# Minibinder variants against a DUF5615 domain-containing protein

An arginine stands where a strand gives way to a helix in the target, a DUF5615 domain-containing protein from Planctomycetota. It offers a binder both a charged tip and a long aliphatic stem.

Target sequence: MTPEFYLVLRNTNVDDMLADVVYEAGFDDSSLVVRGGHAAIWVTDRSGELTELIREALAQASDGGLDVLHVEILRDVFAKAQ

Starting minibinder, 65 residues: GEVTVTYKGLTVTGELDEDYENLEGDDYLAYLLKIENEIPIYVEVKKSDNLTAEELAEEFAEVFA

The predicted pose of the binder on its target:
């Protein structure tokens, strides 16, 4: 129902300029964190099918000028979708 | 080890990345899903789950179901 995933960005630092870009791209419902030495958008509050949510988030990031390197999905037996 | 599934006519291969050291650390394994026309996706699973190749293929297929 509310899958969680990360959009890992080319950016290597979380700073105010990046946070402004991420917020303006439409991720005011998400968190900006660090994963593997990169800034990442942690999407947690969107409802729908996982693949549709990922596609929508990638489109938002692209429209906002963000460069997404890859997506990370954590598979937990007790994931919130259950 | 590699695990391969077909999704909507596309081949999806999950390769174990033994050097992947994201925030999950030593408790997780990371499989890189390579989809021909899509951005790379990592699926992280707990080591303690001891998933078989068939179970891993099911997890990978669920990402794109």
């Amino acid at each position: 129902m509310t899958p969680e995933f990360y959009l890992v960005l080319r950016n290597t630092n979380v700073d105010d300029m990046l946070a402004d870009v991420v917020y303006e791209a439409g991720f005011d419902d998400s968190s900006l964190v660090v994963r593997g030495g990169h800034a990442a958008i942690w999407v947690t509050d969107r409802s729908g099918e996982l693949t549709e949510l990922i596609r929508e988030a990638l489109a938002q990031a692209s429209d906002g000028g963000l460069d997404v390197l890859h997506v990370e999905i954590l598979r937990d037996v007790f994931a919130k979708a259950q | 080890g590699e695990v391969t599934v077909t999704y909507k006519g596309l081949t999806v291969t999950g390769e174990l990345d033994e050097d992947y050291e994201n925030l999950e650390g030593d408790d997780y394994l990371a499989y890189l899903l390579k989809i021909e026309n899509e951005i790379p996706i990592y699926v992280e699973v707990k080591k303690s789950d001891n998933l078989t190749a068939e179970e891993l293929a099911e997890e990978f297929a669920e990402v794109f179901a």

All structures here are modelled, and every effect on binding is computed rather than measured.

That arginine, target R75, initially forms salt bridges with binder E59 and E62. Binder residues 40 to 44 pair through their backbone with target V71, I73 and R75, while a binder loop lies against target R35 and E72. Each round modifies the running best, beginning with this design.

## Around the target's arginines

Round 1 makes the replacement L23P at a loop leucine with no lasting target contact. Predicted affinity rises sharply, and the variant becomes the running best. The proline rests on target R35 and the pose shifts: binder L51 meets target R75 and binder F60 and F64 meet target F78, while binder E44 and E62 lose their salt bridges. Proline probably stiffens the loop in a shape that favors this more hydrophobic fit.

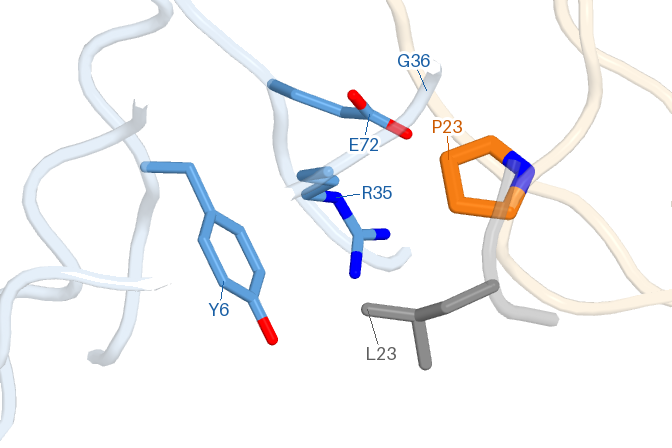
L23P beside target Y6, R35, G36 and E72, with the old side chain in gray, the new one in orange and target residues in blue. Dashes in these pictures mark polar contacts in a single prediction; a bond that most other predictions lack is treated as absent in the text.

Round 2, P23E+E44K, exchanges that proline and a strand glutamate lying on target L74, near the like-charged E72. Predicted affinity falls. Binder E23 still touches target R35, but binder K44 now brings a positive charge near it, and binder L51 and F60 lose their new packing. The pair may loosen the loop while merely trading one repulsion for another.

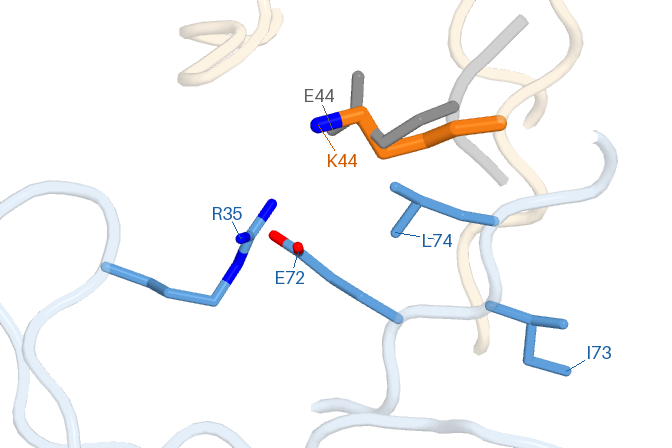
E44K with target R35, E72, I73 and L74.

In round 3, D49A shortens a loop aspartate that only grazes target R75. The result is a large fall in predicted affinity. The pose moves, with binder A49 and L51 settling on target V77 and binder V45 and L51 leaving target R75. Despite its slight contact, the acid may help hold this loop against the arginine.

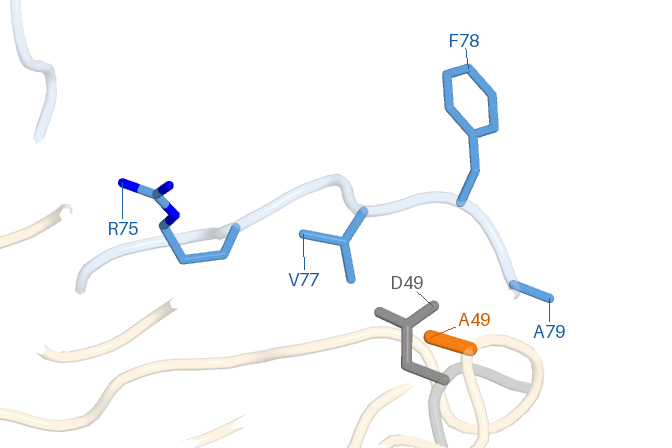
D49A with target R75, V77, F78 and A79.

Round 4 tests E62W at a helix glutamate that now has no stable target partner. Predicted affinity falls steeply. The tryptophan reaches target M1, P3, L50 and R75, but binder L51 comes off target R75, and binder F60 and F64 come off target F78. The bulky ring seems to gain its contacts at the expense of more useful ones.

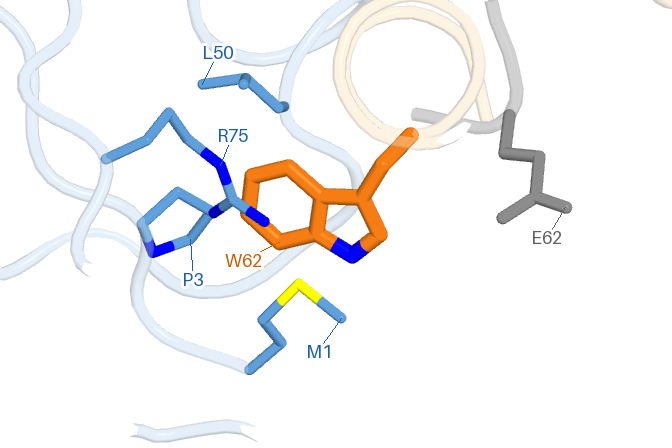
E62W with target M1, P3, L50 and R75, the old binder superimposed on the new pose.

## The paired strand and its flanks

Round 5 combines I39W+F64L. Binder I39 lies among target L58, V68, L69 and H70, and binder F64 against target T51, I54 and F78. There is a large drop in predicted affinity. The tryptophan hydrogen-bonds to the backbone of target V68 but gives up L69 and H70, and the leucine only brushes target T51. Excess bulk at one site, lost aromatic packing at the other, or both could be responsible.

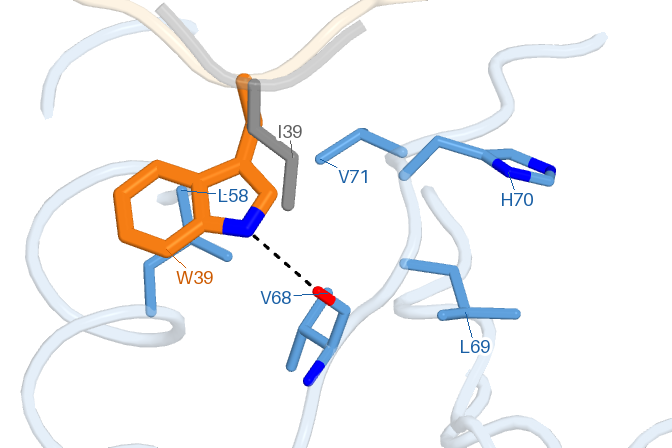
I39W with target L58, V68, L69, H70 and V71.

Round 6, P23V+E59N, alters the proline on target R35 and a helix glutamate that pairs with target R75 and touches F78. Predicted affinity falls markedly. The valine finds no lasting contact, the asparagine hardly reaches target A81, and binder E24 loses its salt bridge to target R35. The hold on both arginines appears to suffer, though the two replacements cannot be judged separately.

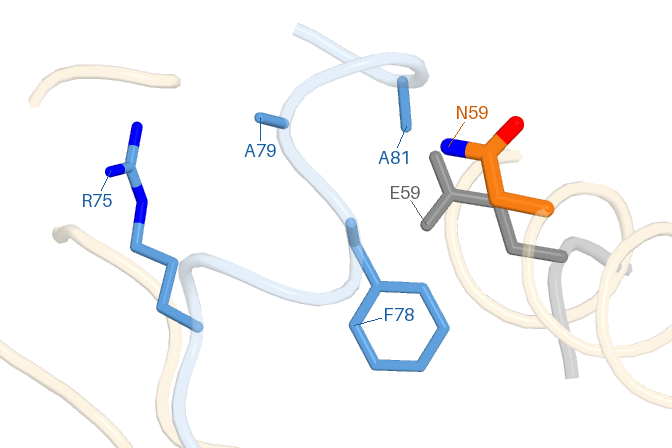
E59N with target R75, F78, A79 and A81.

With D49E, round 7 returns to the aspartate at the fringe of target R75. Predicted affinity is essentially unchanged, and the running best still carries L23P alone. The longer acid forms a salt bridge with target R75 but also approaches target D76, so attraction and repulsion may cancel. Set beside D49A, this suggests that charge matters more here than reach.

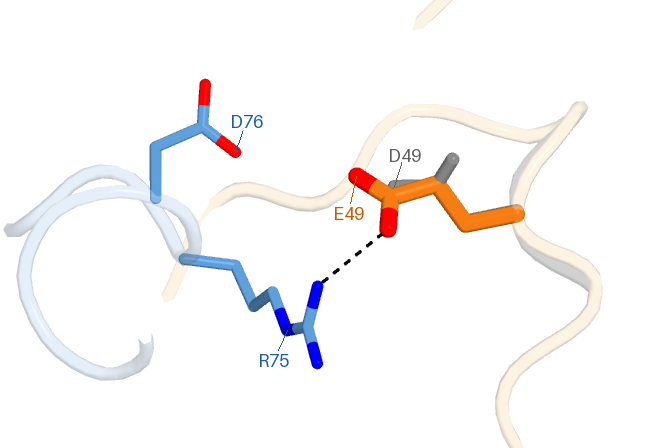
D49E with target R75 and D76.

Round 8 introduces I39L+I41K, changing the isoleucine beside target L58 and H70 and the strand isoleucine on target V71 and I73. Predicted affinity falls a long way. The complex cannot be placed reliably, so there are no new contacts to interpret. Burying a lysine against hydrophobic residues is a plausible cause, although the leucine may contribute.

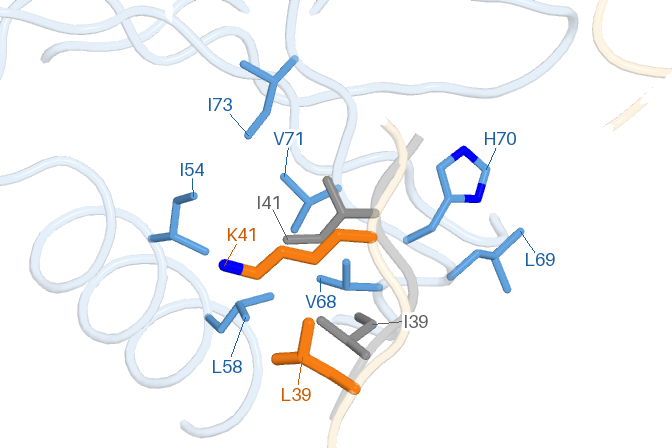
I39L+I41K superimposed on the earlier pose, with target I54, L58, V68, L69, H70, V71 and I73.

Round 9, I41F+E44F, changes the same strand isoleucine and the glutamate near target E72 and L74. A large rise in predicted affinity makes this the running best. Binder F41 touches target I54 and V71, binder F44 and Y42 lie against target E72, and the backbone pairing persists. Fuller hydrophobic packing and relief of charge repulsion may both help.

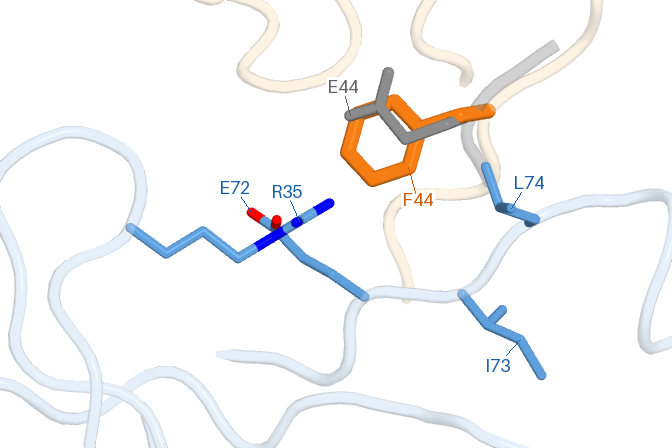
E44F with target R35, E72, I73 and L74.

## The binder helix and the neighboring strands

In round 10, A57V+E62R replaces a helix alanine with no steady partner and a glutamate that skims target Q82. Predicted affinity rises, and both replacements are carried forward. Binder R62 hydrogen-bonds to target Q82, while binder F64 gains packing on target I54 and a backbone hydrogen bond with R55. The valine stays clear of the target, so any effect it has is probably indirect.

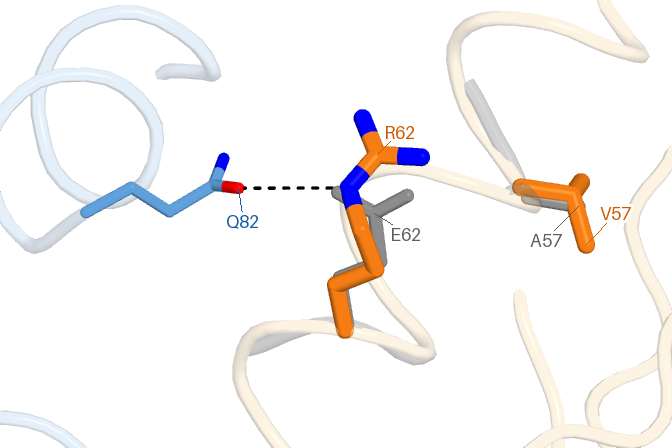
A57V+E62R with target Q82.

Round 11 applies L51I to the loop leucine resting on target R75. Predicted affinity holds level, and leucine stays. Isoleucine makes the same contact, suggesting that either shape can cover the arginine's stem.

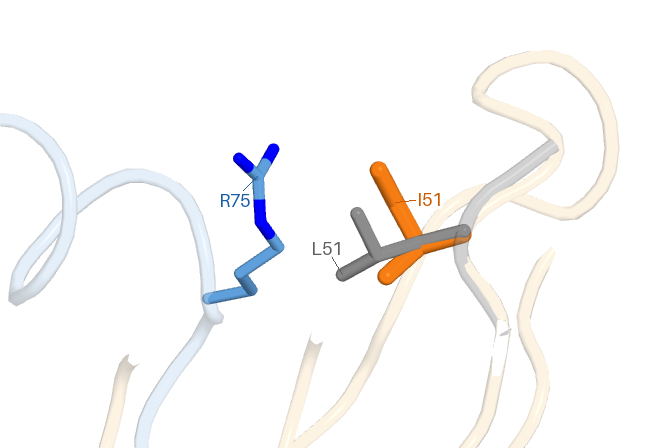
L51I with target R75.

Round 12, Y42W+L51W, changes that leucine along with the strand tyrosine lying across target H70 and E72. Predicted affinity declines. Both tryptophans keep their predecessors' contacts, but binder Y20 loses its hydrogen bond to target H70 and its packing on E72, and a salt bridge between binder D49 and target R75 disappears. The larger rings may crowd their neighbors.

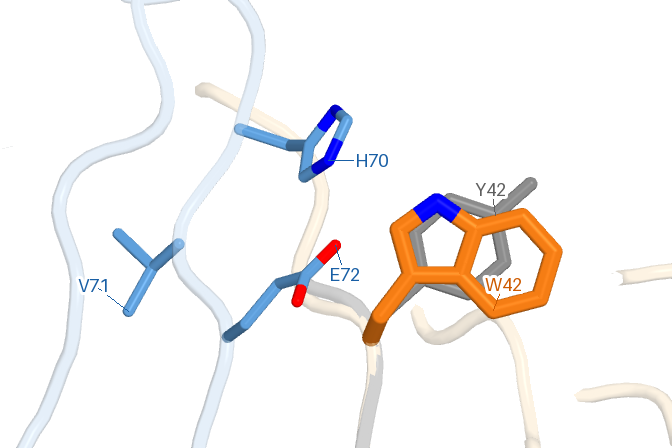
Y42W with target H70, V71 and E72.

Round 13 makes K34E+A53L, at strand and helix positions that lack persistent target contacts. Little changes in predicted affinity, and neither replacement is kept. The new side chains also stay off the target, which probably explains the tolerance.

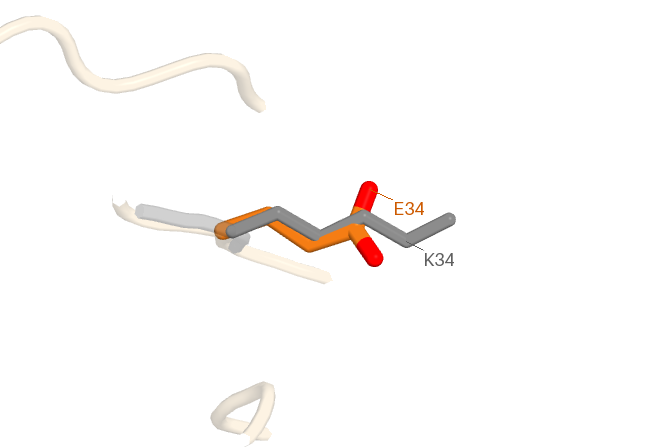
K34E, with no target residue near enough to draw.

In round 14, F44A+V45I alters the phenylalanine over target E72 and L74 and the valine on target R75. A fall in predicted affinity follows. Alanine preserves the backbone hydrogen bonds but loses the ring's packing, and binder Y42 leaves target E72. Because isoleucine still touches target R75, the missing ring is the likelier cause, though it is not tested alone.

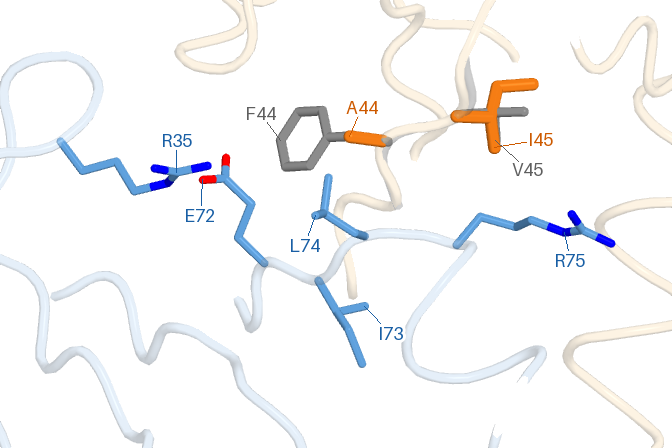
F44A+V45I with target R35, E72, I73, L74 and R75.

Round 15, R62M, replaces the binder arginine that hydrogen-bonds to target Q82. Predicted affinity stays about the same, and arginine is retained. Methionine scarcely meets target Q82, and the backbone bond between binder F64 and target R55 is lost. Neither bond therefore seems essential to the gain in round 10, which may instead reflect removal of the glutamate or addition of the valine.

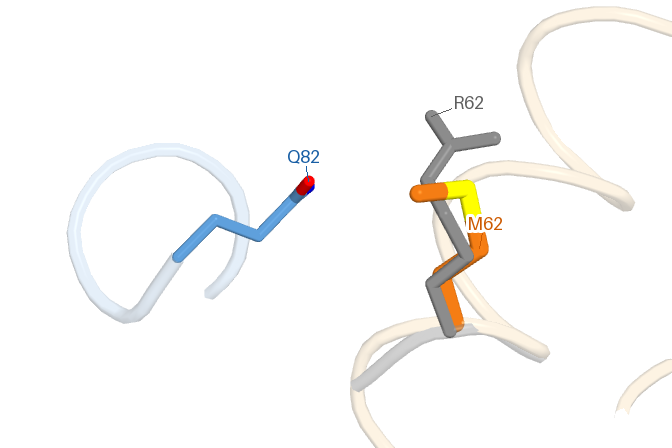
R62M with target Q82.

Round 16 tries L56I at a helix leucine touching target R75 and F78. With predicted affinity much as before, the running best stands. Isoleucine makes no steady target contact, so the contacts do not explain why the exchange costs so little.

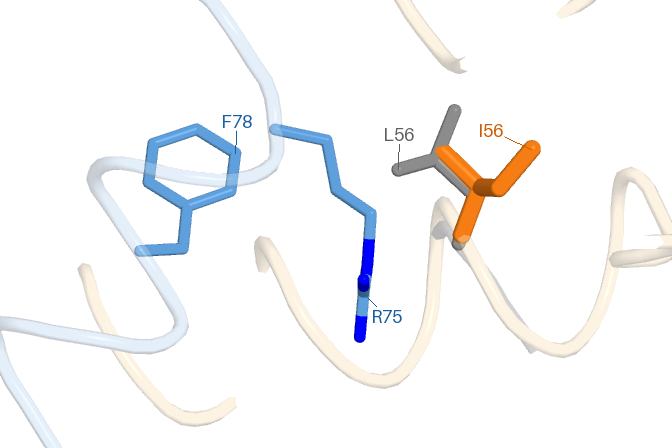
L56I with target R75 and F78.

## Along the target's strand edge

Round 17 pairs E36P+I39V in the loop leading into the paired strand, where the glutamate has no regular partner and the isoleucine touches target H70. Predicted affinity barely moves, and the pair is set aside. Proline stays off the target, while valine meets target L58 and H70. A smaller branched side chain appears sufficient here.

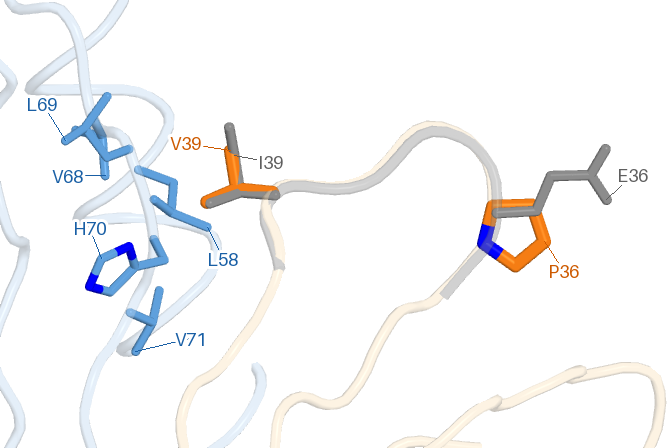
E36P+I39V with target L58, V68, L69, H70 and V71.

Round 18 makes V43T at a strand valine lying against target R75 and F78. There is no appreciable change in predicted affinity, so valine remains. Threonine contacts target I73 and F78 and hydrogen-bonds to the target backbone at I73 and R75. These bonds may just repay the cost of taking its hydroxyl out of water.

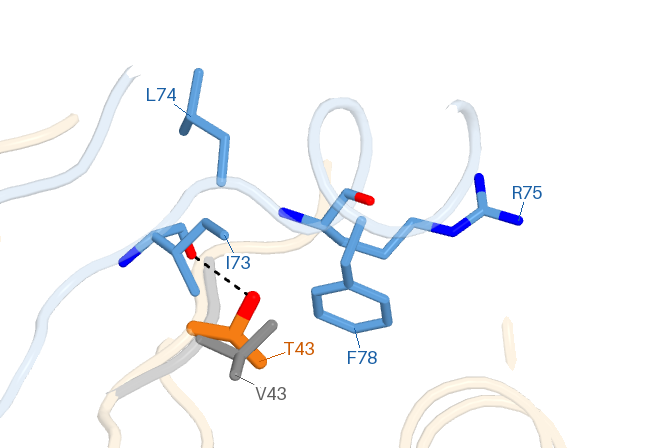
V43T with target I73, L74, R75 and F78.

## What the target asks of a binder

The best design overall comes from round 10 and carries L23P+I41F+E44F+A57V+E62R. Its predicted affinity is far above that of the start, and its interface is modelled with confidence.

Final sequence: GEVTVTYKGLTVTGELDEDYENPEGDDYLAYLLKIENEIPFYVFVKKSDNLTAEELVEEFARVFA

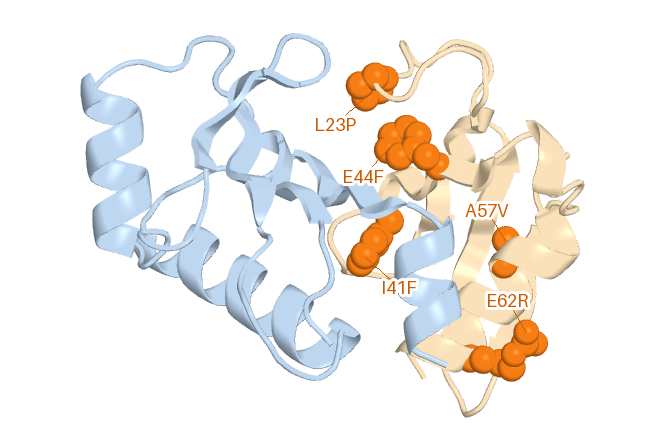
The whole final complex, with the target in pale blue, the binder in pale orange and side chains that differ from the start as orange spheres.

The predictions favor a binder strand paired with the backbone of target V71, I73 and R75 and bearing aromatic side chains: phenylalanine at 41 toward target I54 and V71, tyrosine at 42 over target H70 and E72, and phenylalanine at 44 over target E72 and L74. Proline at binder position 23, against target R35, is the one gain traced to a single replacement.

Around target R75, the favored arrangement combines acids at binder positions 49 and 59 with aliphatic side chains at 45 and 51. Binder F60 covers target F78, binder F64 covers target T51 and I54, and a compact branched residue suits binder position 39. Arginine and methionine serve about equally at binder position 62.

The predictions argue most directly against alanine at binder position 49 and tryptophan at 62. Paired replacements also caution against lysine at 41 or 44, tryptophan at 39, 42 or 51, and trimming the rings at 44 or 64. In these models, a new contact is worth little if it displaces the packing around target R75 and F78.